Mutational analysis of a minibinder designed against YgaV

A loop leucine, flanked by a proline and an alanine, offered a prominent hydrophobic side chain at the site examined on YgaV, a putative helix-turn-helix transcriptional regulator from Pseudomonadota. All structures and binding outcomes here came from computation rather than experiment.

Target sequence: MTSSCCAPAALPAAAIDTDDLAALCKAIGHPARLQLLRHLIKHGDCYFGSLADVLPLAASTISKHVSILKEAGLIEGSSDVQRVCYCVRPERLAQLKAMIGAL

Starting 90-residue minibinder: GNEEEELEEEAESLLESFEFIKDMASSMLRFKDYDKEEIEDYIEDLKYLKKRIEKFLEKNPGDSPKIQEIKEKFAELKEMLKELIELYNQ

Backbone model:
Amino acid sequence: MTSSCCAPAALPAAAIDTDDLAALCKAIGHPARLQLLRHLIKHGDCYFGSLADVLPLAASTISKHVSILKEAGLIEGSSDVQRVCYCVRPERLAQLKAMIGAL
Amino acid sequence: GNEEEELEEEAESLLESFEFIKDMASSMLRFKDYDKEEIEDYIEDLKYLKKRIEKFLEKNPGDSPKIQEIKEKFAELKEMLKELIELYNQ
Repeated sequence: MTSSCCAPAALPAAAIDTDDLAALCKAIGHPARLQLLRHLIKHGDCYFGSLADVLPLAASTISKHVSILKEAGLIEGSSDVQRVCYCVRPERLAQLKAMIGAL
Repeated sequence: GNEEEELEEEAESLLESFEFIKDMASSMLRFKDYDKEEIEDYIEDLKYLKKRIEKFLEKNPGDSPKIQEIKEKFAELKEMLKELIELYNQ
């Protein structure tokens, strides 16, 4: 008898952390957060501009959106004495895409 | 001149800002998938835009077609803000 060593379906069964996927979907499930995320993805590097140039919203609302994306690990931000920057975390974005594709 | 161009650019920015917020709030209301914090955020965003429009109209008295368009959207904004405040208080 020959066994198939080309049975790839056995590995993907552990590919989806449903709690993590749900949290990621909740984090991007807002038009303002999607627009922010798309802008940062398109930028490619860390973005040093004002987020008021990206979203026409109150500063408090923008801050809430940023915090939600940061808590989900989709973006990171740092501040120094003179400026704040925002970057997409590409490995986290790839995780989201992979989990969606495995549904 | 440059002053007319700056007026037109500012006016278009205000109109685009309103349409963005309106589209988001309308989608939220249509699907009825909201909580009080989300409603409060839209109220804050509309209040912020309301102040920006008020300052624009104060700087630009008159009745040009662009000013008239801003005044019409401002009235629409005020009605939407009233609706959201009523919803928040339910």

Binder helix 1 lay against target P31, A32, Q35 and the L55–L57 loop segment, while helix 2 met target H30, L57, A58, T61 and K64. Each variant was made from, and compared with, the best design so far, called the incumbent. All mutations were in the binder.

M24L replaced a helix 1 methionine that rested on target P31 and A32. Following this mutation, the binder was predicted to bind less tightly. L24 touched target H30 and P31 but not A32, suggesting that the shorter, branched side chain fitted less well in this setting.

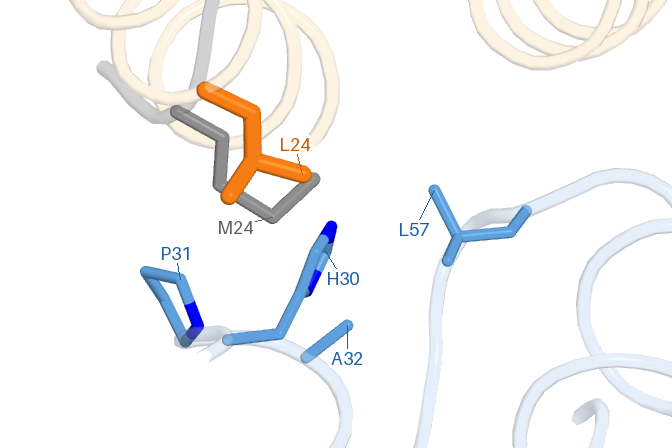
M24L beside target H30, P31, A32 and L57, with the old side chain gray, the new one orange and target residues blue. In every panel, a dashed line is a polar contact in that particular model; the discussion ignores those that don't recur across predictions.

I21V/E38A/D41Q changed an isoleucine against target L57, a glutamate grazing H30, and an aspartate that touched T61 and formed a salt bridge with K64. When these mutations were introduced, modelled binding was greatly weakened. No reliable bound arrangement emerged. Losing the charge opposite K64 may have contributed, but was not tested alone.

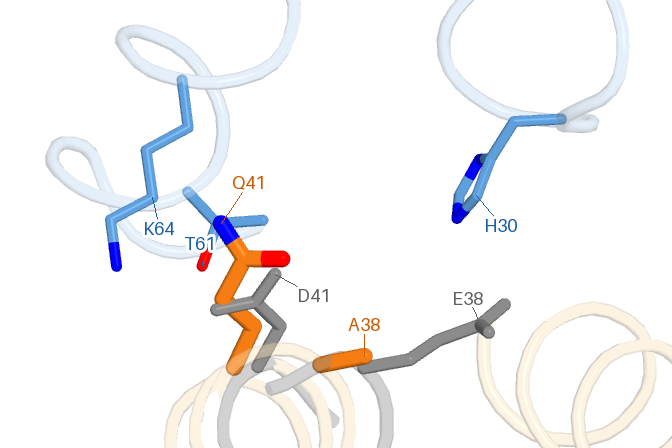
D41Q and E38A with target H30, T61 and K64.

S17V/D45A/Y48A altered a serine on target P56, an aspartate hydrogen-bonded to T61 and the A58 backbone, and a tyrosine covering L57 and A58. The incumbent was predicted to be by far the better binder. The variant could not be placed with confidence, plausibly because alanines supplied neither the hydrogen bonds nor the aromatic surface.

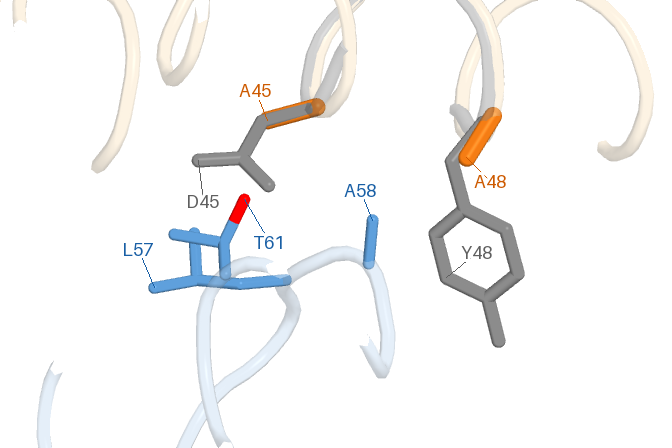
D45A and Y48A, overlaid on the earlier design's pose, with target L57, A58 and T61.

L15V/M24L/S26N/K32G again replaced the methionine on target P31 and A32, along with three residues lacking steady target contact. The combination weakened predicted affinity. L24 once more touched H30 and P31 without A32, which may have accounted for the decline, since the other new residues stayed off the target.

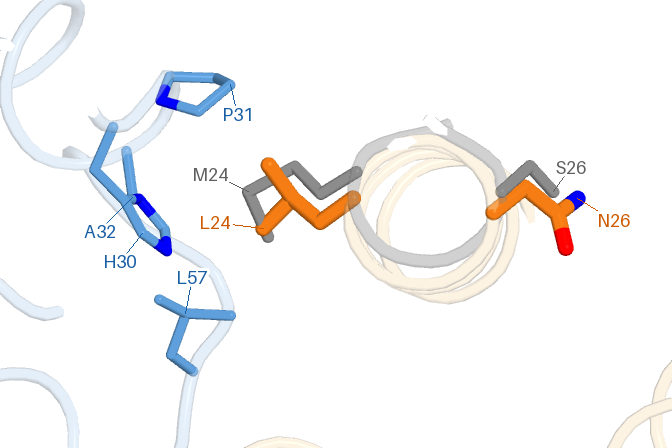
M24L and S26N with target H30, P31, A32 and L57.

E8D/S17A/Y42Q changed a glutamate outside the interface, the serine on target P56 and a tyrosine hydrogen-bonded to H30. The resulting binder was expected to bind about as tightly as the incumbent, which was retained. A17 kept the P56 contact, Q42 had no steady partner, and binder Y48 gained contact with P56. The gain and loss may have balanced, or may each have been minor.

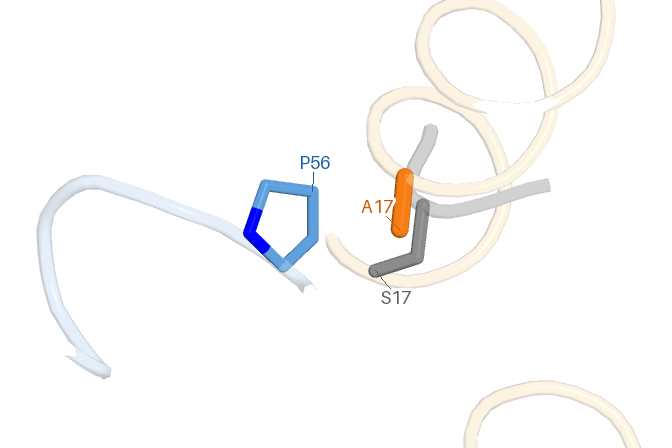
S17A with target P56.

S17T/D41T/E44Y replaced the serine on target P56, the aspartate paired with K64, and a glutamate at the fringe of A58 and T61. With these in place, computed binding was much weaker. The binder's position was uncertain. Loss of the salt bridge and crowding by the new tyrosine were both possible causes.

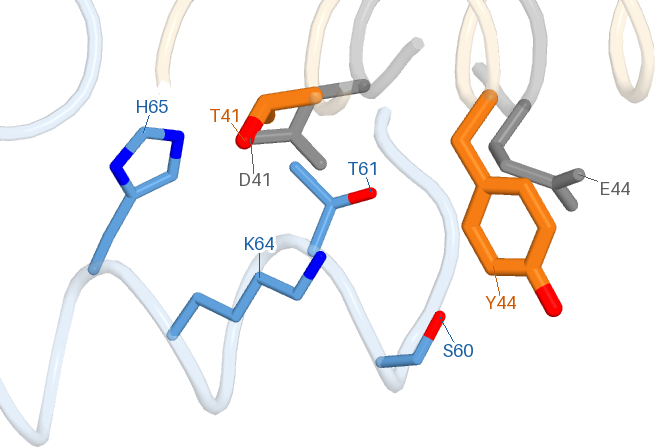
D41T and E44Y with target S60, T61, K64 and H65.

F20L/E37D/D41R/E44P altered a phenylalanine nestled among target A32, Q35, L55, P56 and L57, the acidic partners of K64, and the glutamate near A58 and T61. The incumbent remained much the stronger binder in the prediction. No dependable complex was obtained. A smaller hydrophobic group, a positive charge facing lysine and a proline within helix 2 could each have been harmful.

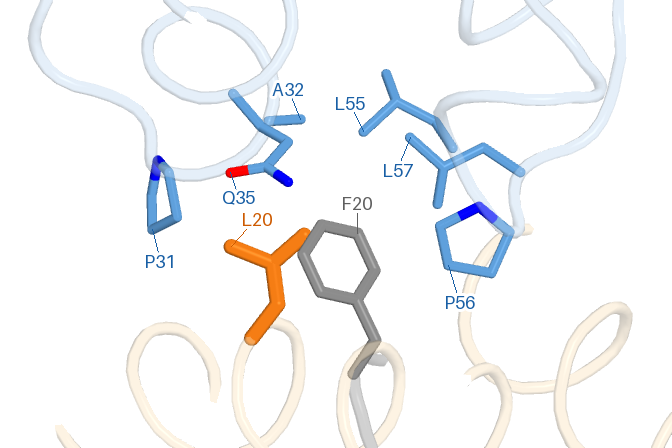
F20L with target P31, A32, Q35, L55, P56 and L57.

S17K/F20L/I21V/E37L changed the same phenylalanine together with residues contacting target P56, L57 and K64. This set sharply reduced predicted affinity. It left no well-defined interface, perhaps because it trimmed the hydrophobic surface around L57 while removing a salt bridge.

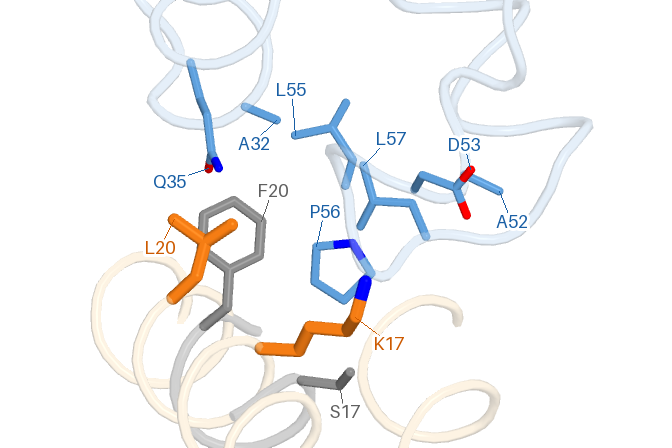
F20L and S17K with target A32, Q35, L55, P56 and L57.

I21K exchanged only the isoleucine lying against target L57. Following this mutation, the binder was predicted to bind far less tightly. The model found no convincing placement, consistent with the cost of putting a charged group beside a nonpolar leucine.

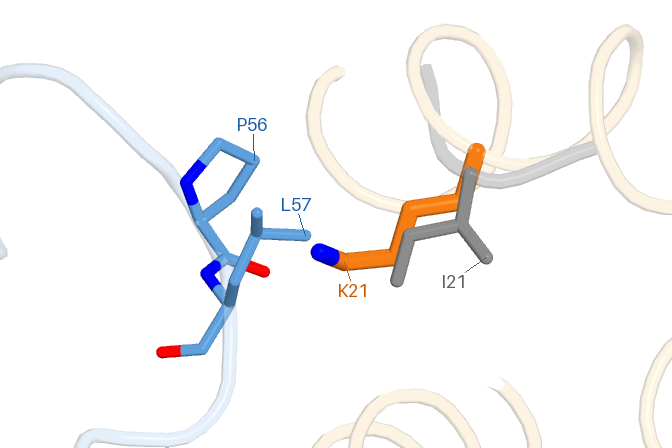
I21K, overlaid on the earlier design's pose, with target P56 and L57.

I21E put the opposite charge at that position beside target L57. When it was introduced, modelled binding was greatly weakened. The complex was again unresolved. That both charges fared alike suggested a need for nonpolar character at binder position 21.

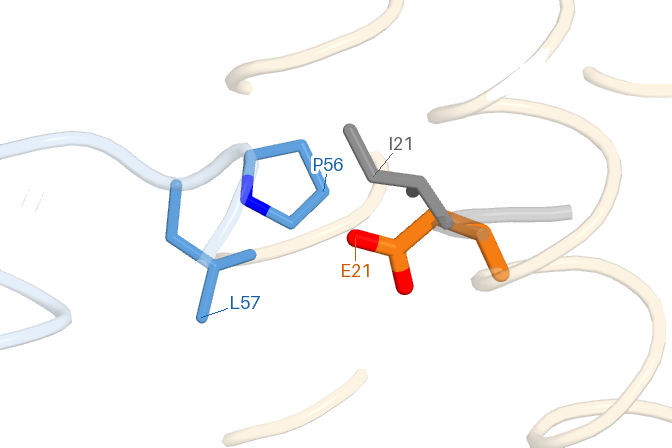
I21E with target P56 and L57.

D41E/Y42F/E44M lengthened the aspartate paired with target K64, removed the hydroxyl from the tyrosine bonded to H30, and replaced the glutamate skirting A58 and T61. The incumbent was computed to be the better binder by a wide margin. Without a trustworthy bound structure the cause stayed unclear, although keeping the charge at position 41 had not been enough.

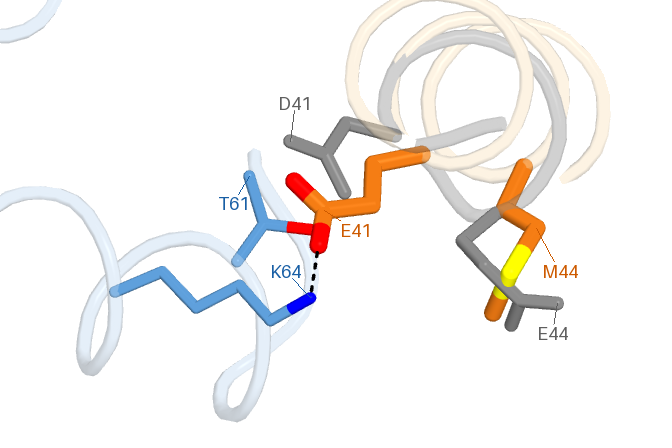
D41E and E44M with target T61 and K64.

S17A/S27W/F31L/E44A changed the serine on target P56, two helix 1 residues without steady target contact, and the glutamate near A58 and T61. The combination improved predicted affinity and became the incumbent. W27 reached target P31, A17 stayed on P56, and binder D41 added packing against K64. Binder L31 remained off the target and A44 remained peripheral. The broad tryptophan ring plausibly extended the interface over the proline, but no variant isolated its effect.

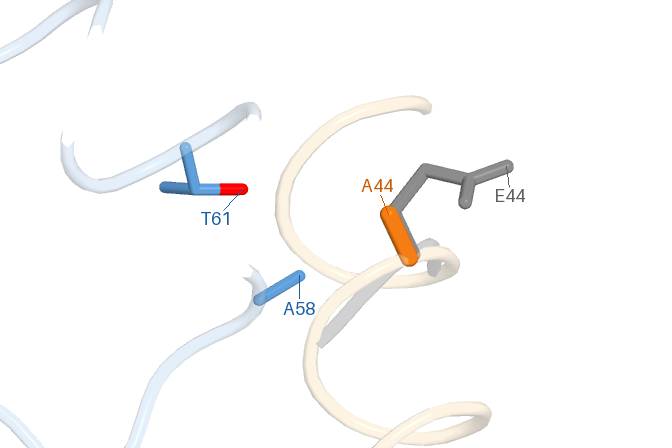
E44A with target A58 and T61.

I21V/M24L/L49N altered the isoleucine on target L57, the methionine now touching H30, P31 and A32, and a helix 2 leucine with no steady target partner. Following these mutations, the binder was predicted to bind more tightly, and all three were carried forward. N49 formed a hydrogen bond to the target P56 backbone, whereas V21 only brushed P56 and L57, and L24 lost A32. Since M24L alone had been unfavorable, the new bond may have outweighed the reduced packing, though the background had also changed.

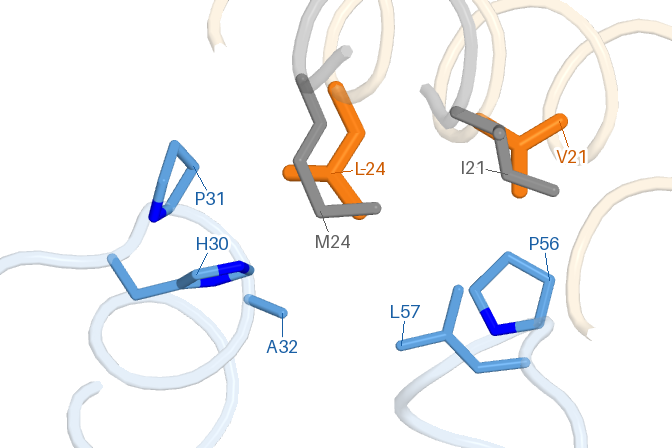
M24L and I21V with target H30, P31, A32, P56 and L57.

D41E/Y48P/R52S replaced the aspartate on target K64, the tyrosine spanning P56, L57 and A58, and an arginine grazing P56. When they were introduced, computed binding was greatly weakened. No credible complex remained. Proline probably disturbed helix 2 while removing the ring that covered the target loop, although the other mutations could have contributed.

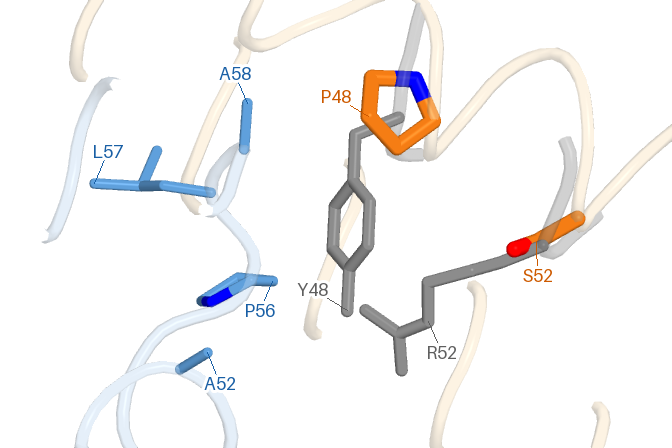
Y48P and R52S with target A52, P56, L57 and A58.

Y42Q, this time alone, replaced the tyrosine hydrogen-bonded to target H30. The incumbent was outperformed in predicted binding, and the variant took its place. Q42 made only glancing contact with H30, so the contacts did not explain the gain. The tyrosine's hydrogen bond appeared dispensable, in keeping with the earlier neutral variant containing Y42Q.

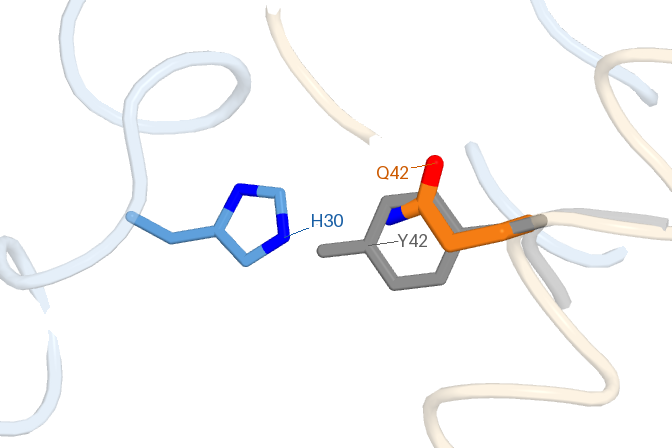
Y42Q with target H30.

F20L/L24Y/E37I changed the phenylalanine set among target A32, Q35 and L55–L57, the leucine that by now touched H30, P31 and A32, and a glutamate paired with K64. The set weakened predicted affinity and was not kept. L20 retained only P56 and I37 could not form the salt bridge, while Y24 lay against P31, A32 and L57 and hydrogen-bonded to Q35. The tyrosine may have partly filled the space vacated by phenylalanine without making up for the losses.

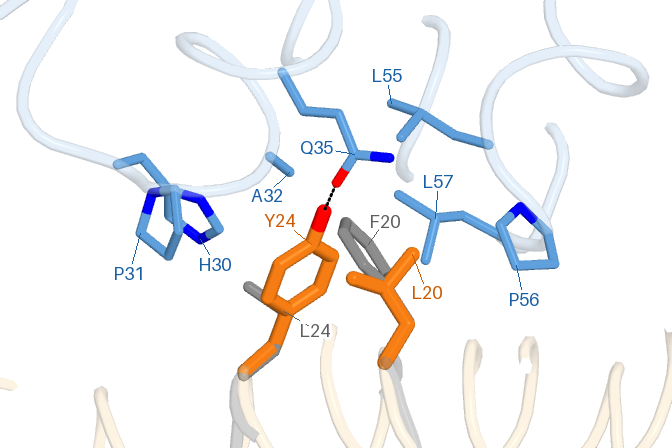
L24Y and F20L with target H30, P31, A32, Q35, L55, P56 and L57.

L15V/D23S/I67Y altered residues in helices 1 and 3 that had no steady target contact. This binder was expected to bind about as tightly as the incumbent, which stayed in place. The new side chains also remained clear of the target, the likely reason that little changed.

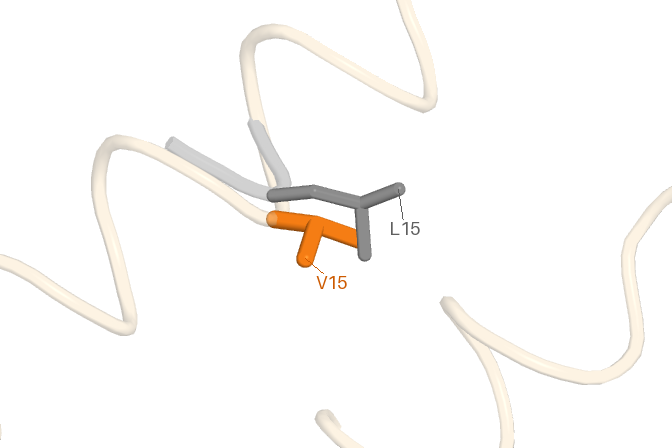
L15V, with no target residue near enough to be drawn.

D45Q replaced the aspartate that lay against target L57 and T61 and hydrogen-bonded to T61 and the A58 backbone. When it was introduced, modelled binding was greatly weakened. Q45 still touched L57 and T61, but the hydrogen bonds disappeared, as did the packing of binder D41 on target K64 and binder Y48 on target P56. The short carboxylate probably held helix 2 in register by accepting bonds that the longer, neutral amide could not reproduce.

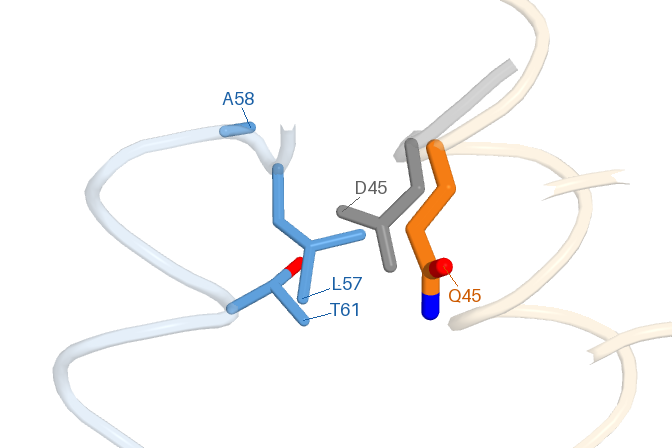
D45Q with target L57, A58 and T61.

The best design overall carried S17A/I21V/M24L/S27W/F31L/Y42Q/E44A/L49N. It was predicted to bind far better than the starting design, and its interface was modelled with confidence.

Final sequence: GNEEEELEEEAESLLEAFEFVKDLASWMLRLKDYDKEEIEDQIADLKYNKKRIEKFLEKNPGDSPKIQEIKEKFAELKEMLKELIELYNQ

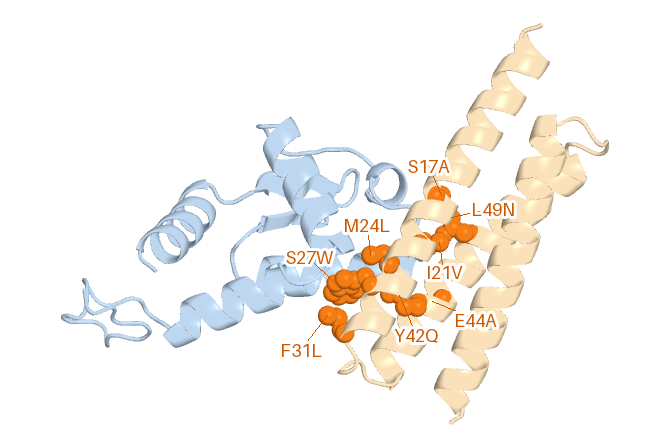
The whole final complex, with the target pale blue, the binder pale orange and side chains that differ from the start as orange spheres.

Taken together, the predictions favored a binder that surrounded the target P56–A58 loop segment with nonpolar surface and hydrogen-bonded to its backbone. On helix 1, this meant aromatic F20 between target A32, Q35 and the loop, a small residue at 17, a nonpolar one at 21, and hydrophobic L24 and W27 over target H30 and P31. On helix 2, the clearest preference was for aspartate at 45, bonded to target A58 and T61. It was accompanied by Y48 across the loop, N49 at the P56 backbone, and acidic E37 and D41 facing target K64. Glutamine was preferred to tyrosine at 42 in the later background. Evidence for positions other than 21, 24, 42 and 45 came only from combined mutations, and leucine at 24 was accepted only in combination. The predictions argued directly against charge at 21 and glutamine at 45, and less directly against shrinking F20, removing the acidic partners of target K64 or placing proline in helix 2.